# Mutating a minibinder against glycine cleavage system H protein

The target was the glycine cleavage system H protein from Planctomycetota.

Target sequence: MNPEDLKYSKTHEWVQVKGKQARIGITAHAISELGDLTFLELSAEEGEVINQGDSFGEVESVKTTSELYSPISGKVIAVNEDLGDMLDELTDDPYETGWMIEVEIATPDEIEELLGNEAYEKHCQD

Starting binder sequence: VLTEEEREDERKNERLLARLFPILDRLAAEGDPDYDEIYDRIMRRFYRHVRRRRRRLLARQAR

All structures and binding outcomes described here were predicted by computation, and none was measured in an assay.

1. The first step combined I23E, F46G and R56Y. In the starting binder, I23 on helix 1 lay against target D36, while on helix 2, F46 rested on target F39 and R56 formed a salt bridge with target E81. Carrying these mutations, the binder was predicted to be severely impaired relative to the start, which remained the running best. The variant could not be placed reliably on the target. A carboxylate beside D36 and a glycine replacing an aromatic ring within a helix were both plausible liabilities, but their effects could not be separated.

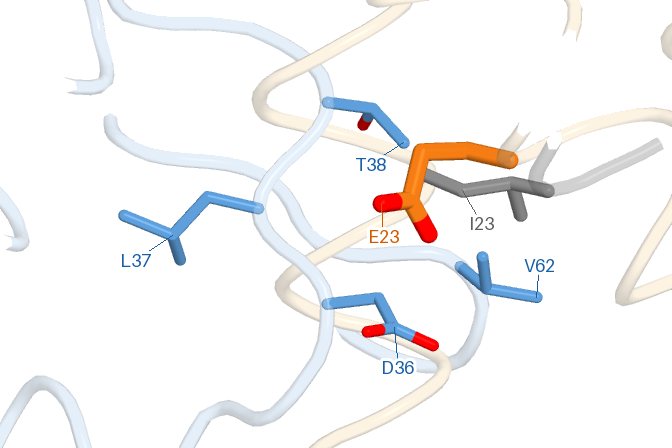
I23E overlaid on the earlier design's pose, with the old side chain in gray, the new one in orange, and target D36, L37, T38 and V62 in blue. Dashes in these pictures mark polar contacts in a single prediction; the discussion ignores those that don't recur across predictions.

2. Next came R26L, R41K and H49N. Binder R26 had paired with target D36, and R41 with target E60 and the backbone of V62. Binder H49 had touched target G84 and hydrogen-bonded to D85. The predicted affinity trailed that of the running best by a wide margin, and no dependable binding mode emerged. Disturbing several polar contacts with an acidic surface may have been too costly, though no single mutation could be blamed.

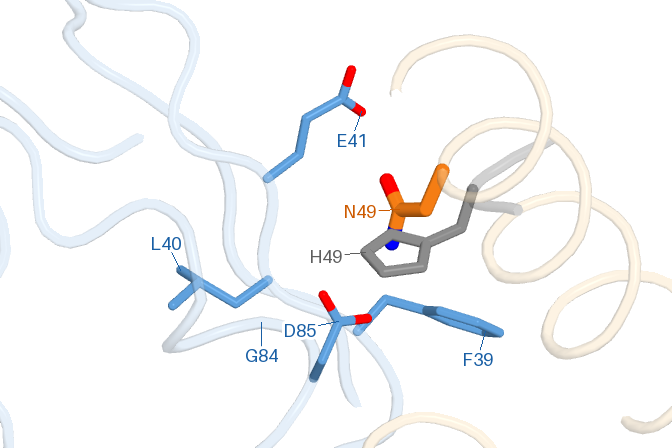
H49N superimposed on the earlier design's pose, near target F39, L40, E41, G84 and D85.

3. This step introduced K12Q, R26H and R45Y. Binder K12 had bridged to target D82 and leaned on D85, R26 had paired with target D36, and R45 had lain on target F39 while reaching E41 and E60. The short version for this trio: likely much worse binding. The model gave no trustworthy pose. Every mutation removed a positive charge facing a target carboxylate, which suggested a loss of electrostatic complementarity.

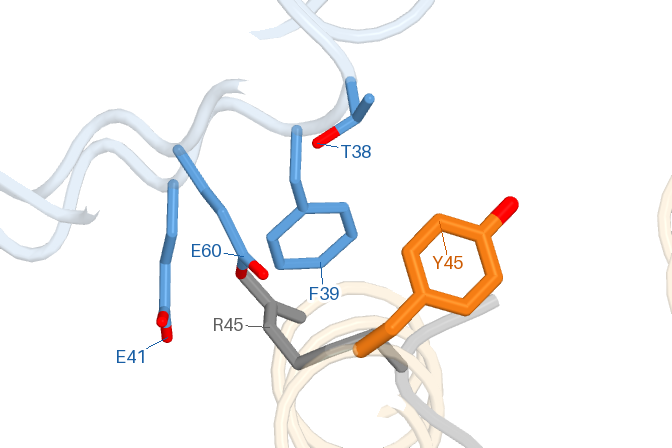
R45Y with target T38, F39, E41 and E60.

4. L20H changed a helix 1 leucine that sat against target T38 and F39. In our computational screen, it was predicted to weaken binding greatly, leaving the binder's placement uncertain. The polar imidazole was probably a poor substitute for an aliphatic side chain against the threonine methyl and the phenyl ring.

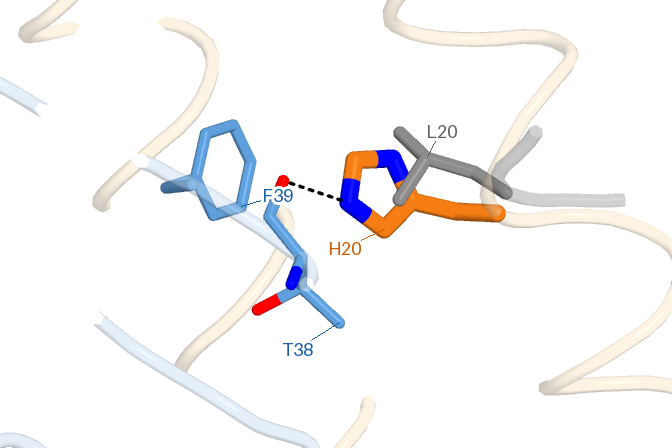
L20H beside target T38 and F39.

5. R56K altered the arginine late in helix 2 that paired with target E81. Per the model, binding moved neither up nor down to any clear degree, and the running best kept R56. The lysine only grazed target L42. Binder R48 also lost its salt bridge to target E41, and H49 its contact with target G84. These interactions, like the E81 pairing, apparently contributed little.

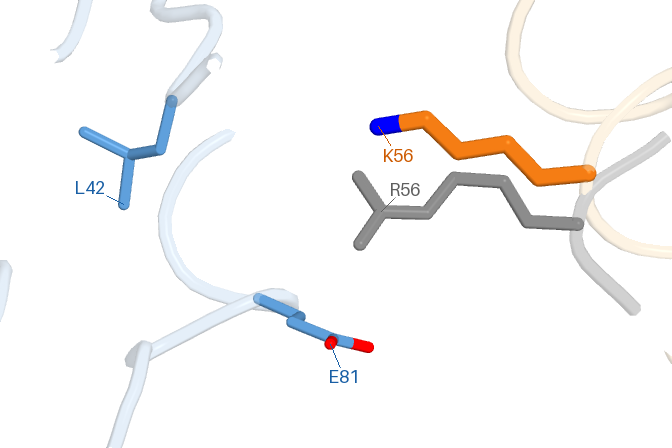
R56K with target L42 and E81.

6. K12E reversed the charge of the helix 1 lysine that paired with target D82 and touched D85. The variant's computed affinity decreased sharply. Binder E12 still lay against D85, but now held a negative charge close to both aspartates. That repulsion presumably outweighed new contacts elsewhere, including a hydrogen bond from binder R41 to the backbone of target S61.

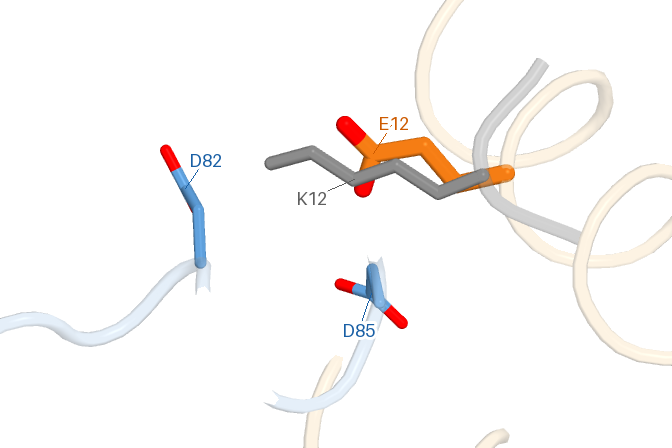
K12E next to target D82 and D85.

7. I42Y replaced a helix 2 isoleucine that rested on target F39. Carrying it, the binder was predicted to bind better, and it became the running best. The tyrosine covered target T38 as well as F39 and hydrogen-bonded to the backbone of V62, which may explain the gain. Its surroundings adjusted too: binder I23 shifted from target D36 to V62 and R45 added a salt bridge to target E58, while binder K12 and I38 lost their contacts with target D82 and V62, respectively.

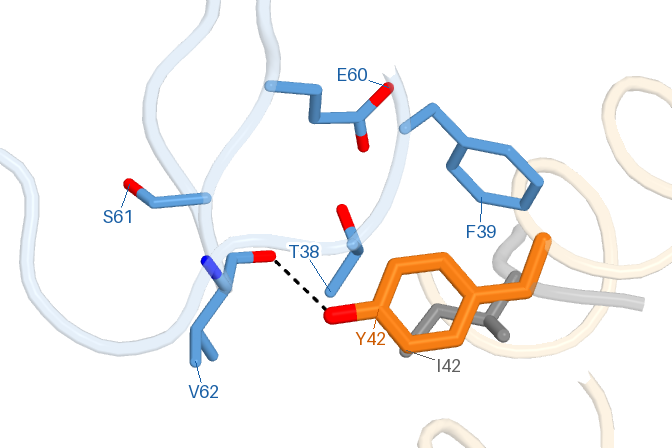
I42Y among target T38, F39, E60, S61 and V62.

8. With Y42 in place, R45H changed the arginine that lay across target F39 and bridged to E41, E58 and E60. The modelled affinity fell far behind that of the running best, and the complex had no reliable geometry. A shorter, mostly neutral histidine probably could not compensate the glutamate cluster in this background.

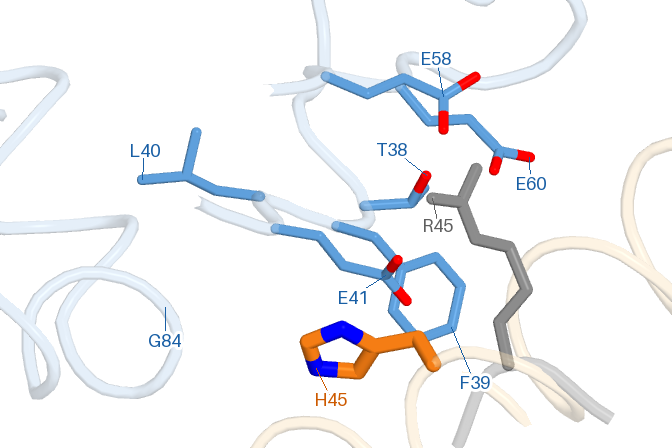
R45H laid onto the earlier design's pose, with target residues including F39, E41, E58 and E60.

9. H49R, a helical turn further along, replaced the histidine that touched target G84 and D85 and hydrogen-bonded to the latter. In short, the prediction was worse binding, so the mutation was not kept. Binder R49 itself looked well accommodated, touching target G84, bonding to the L40 backbone and pairing with E41 and D85, and binder K12 regained target D82. However, binder R45 and R48 both lost their salt bridges to E41, suggesting that neighbouring arginines were competing for one carboxylate.

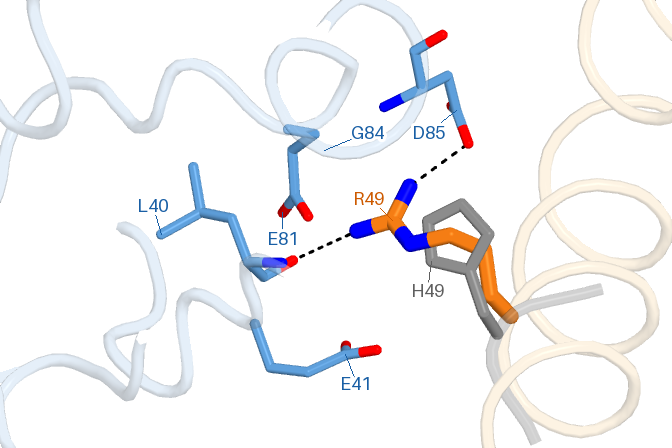
H49R with target L40, E41, E81, G84 and D85.

10. This step combined R45H and H49R with the reversion Y42I. Binder Y42 had contacted target T38, F39 and the V62 backbone, R45 had engaged target F39 and the glutamate cluster, and H49 had met target G84 and D85. The combination was predicted to strengthen binding and became the running best. Binder I42 touched T38 and F39, while H45 nestled against F39 and E41 and hydrogen-bonded to E41 and E60. R49 made the same contacts as in step 9. Two mutations that had each been unfavourable thus appeared in a better design, perhaps because R49 supplied the charge near E41 while H45 relieved the crowding. The share due to Y42I was not isolated.

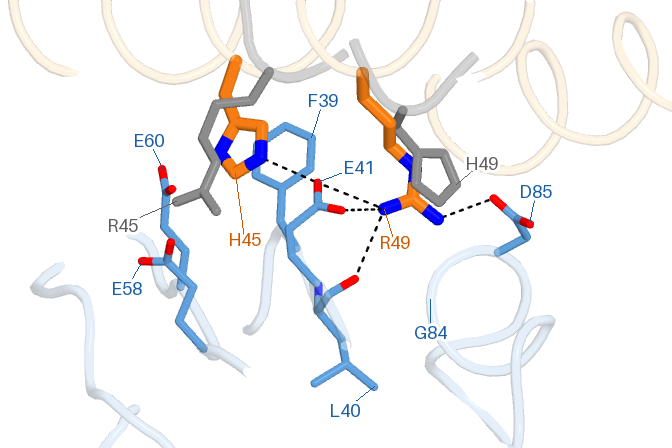
R45H and H49R facing target F39, L40, E41, E58, E60, G84 and D85.

11. H45R restored arginine where histidine had touched target F39 and E41 and hydrogen-bonded to E41 and E60. Per the model, binding moved downward, and H45 stayed. The arginine formed salt bridges with target E41, E58 and E60, but binder R41 lost a hydrogen bond to the target S61 backbone, and I42 drew away from target T38. As in step 9, arginines at both 45 and 49 seemed to fit less well than one, despite the added charge pairs.

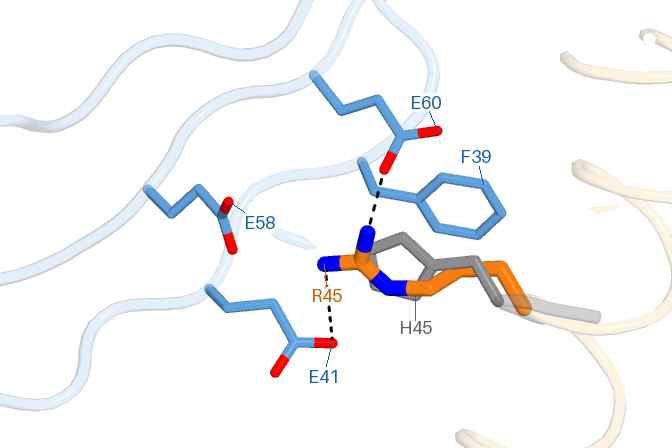
H45R with target F39, E41, E58 and E60.

12. P22A replaced a proline within helix 1 that made no persistent contact with the target. The variant's predicted affinity increased, making it the running best. The alanine made no lasting contact either, so the interface contacts did not explain the gain. Proline lacks the amide hydrogen needed for helical hydrogen bonding, and alanine may have steadied the segment presenting binder R19, L20, I23 and R26.

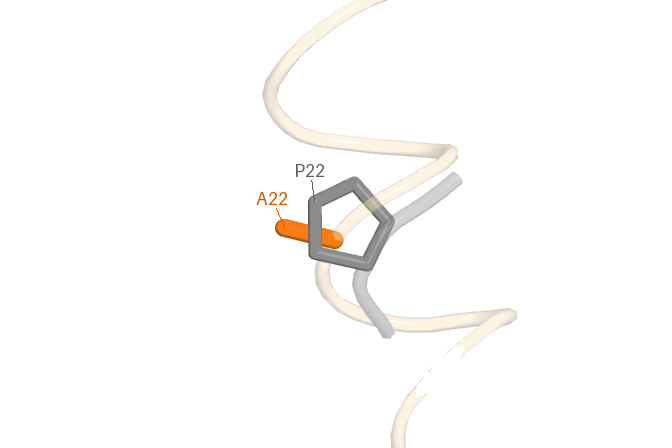
P22A on the binder, with no target residue near enough to be drawn.

13. L20N, L27H and R49L came together. Binder L20 had rested on target T38 and F39, and L27 on target V62. R49 had touched target F39 and G84 while bonding to the L40 backbone, E41 and D85. With all three, the binder was heavily impaired in modelled binding relative to the running best. N20 touched T38 and hydrogen-bonded to its backbone but left F39, H27 hydrogen-bonded to target D36, and L49 retained only F39. The new hydrogen bonds probably could not repay the lost nonpolar packing and arginine network, although the individual costs were unresolved.

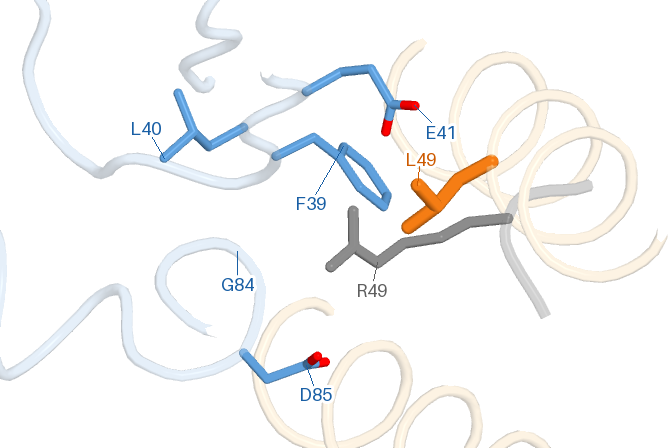
R49L near target F39, L40, E41, G84 and D85.

14. R49H alone returned the starting histidine to the position where arginine spanned target F39, L40, E41, G84 and D85. The computed affinity lay far below that of the running best. The histidine reached only F39. Binder I42 came away from target T38 and F39, and target E60 paired with binder R48 instead of R41. Together with step 8, this suggested that H45 depended on an arginine at 49, whether position 42 held tyrosine or isoleucine.

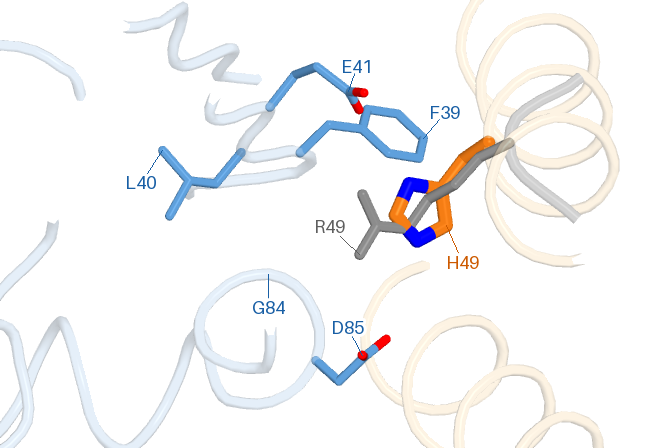
R49H with target F39, L40, E41, G84 and D85.

15. R15K exchanged a helix 1 arginine that leaned on target M86. The short version: likely no real change in binding, and R15 was retained. The lysine formed a salt bridge with target E89 instead, apparently an even trade.

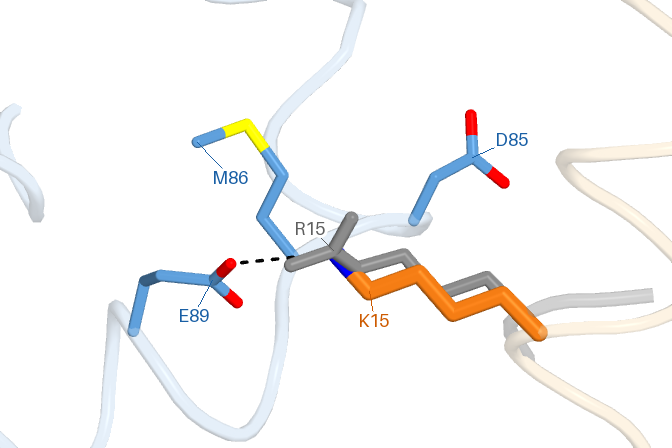
R15K beside target D85, M86 and E89.

16. R26N replaced the helix 1 arginine that paired with target D36. The computation predicted much weaker binding than for the running best. The short, neutral asparagine held no stable contact with the target. Binder L16, L20 and I42 all lost their packing against target F39, while L16 moved to target L87 and binder R48 onto F39. The D36 salt bridge may therefore have helped hold the nonpolar core in register.

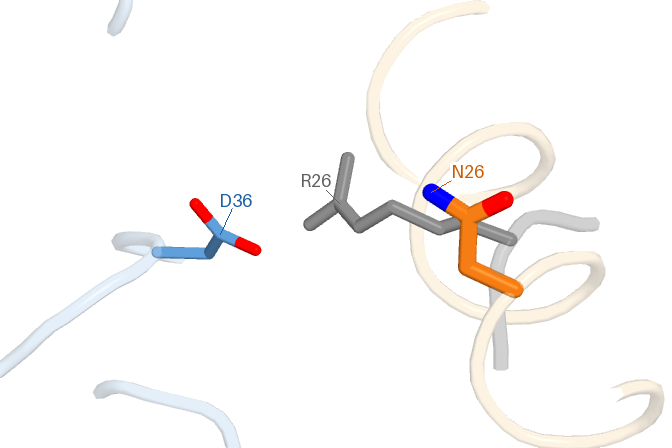
R26N with target D36.

The best design overall came from step 12. It differed from the start by P22A, R45H and H49R, and was predicted to bind far better, with a confidently modelled interface.

Final binder sequence: VLTEEEREDERKNERLLARLFAILDRLAAEGDPDYDEIYDRIMRHFYRRVRRRRRRLLARQAR

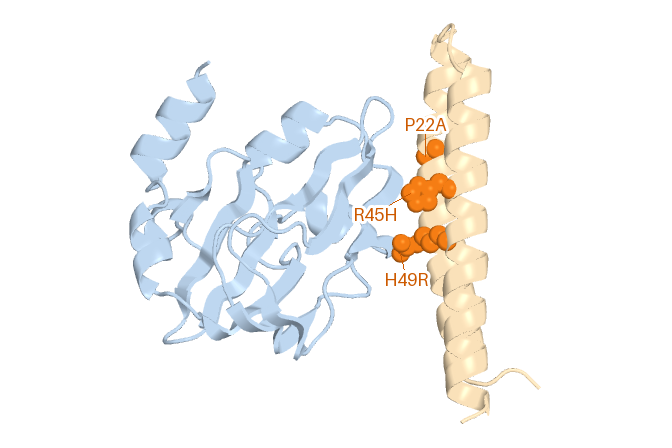
The whole final complex, with the target in pale blue, the binder in pale orange and the side chains that differ from the start as orange spheres.

Against this target, the predictions favoured a nonpolar core ringed by positive charge. Binder L16, L20, I42 and F46 enclosed target F39, with L27 and I38 against target V62. Tyrosine also served at 42 alongside R45 and H49. Around that core, binder K12, R19, R26, R41, R52 and R53 paired with target D82, D88, D36, E60, E41 and D85, respectively, and single mutations supported keeping basic side chains at 12 and 26. Near target E41, the preferred arrangement was a compact hydrogen-bonding histidine at binder position 45 with a long-reaching arginine at 49. Alanine was favoured over proline at 22, while 15 and 56 tolerated lysine. The predictions argued against a polar residue at 20, an acid at 12, a short neutral side chain at 26, and arginine at both or neither of positions 45 and 49.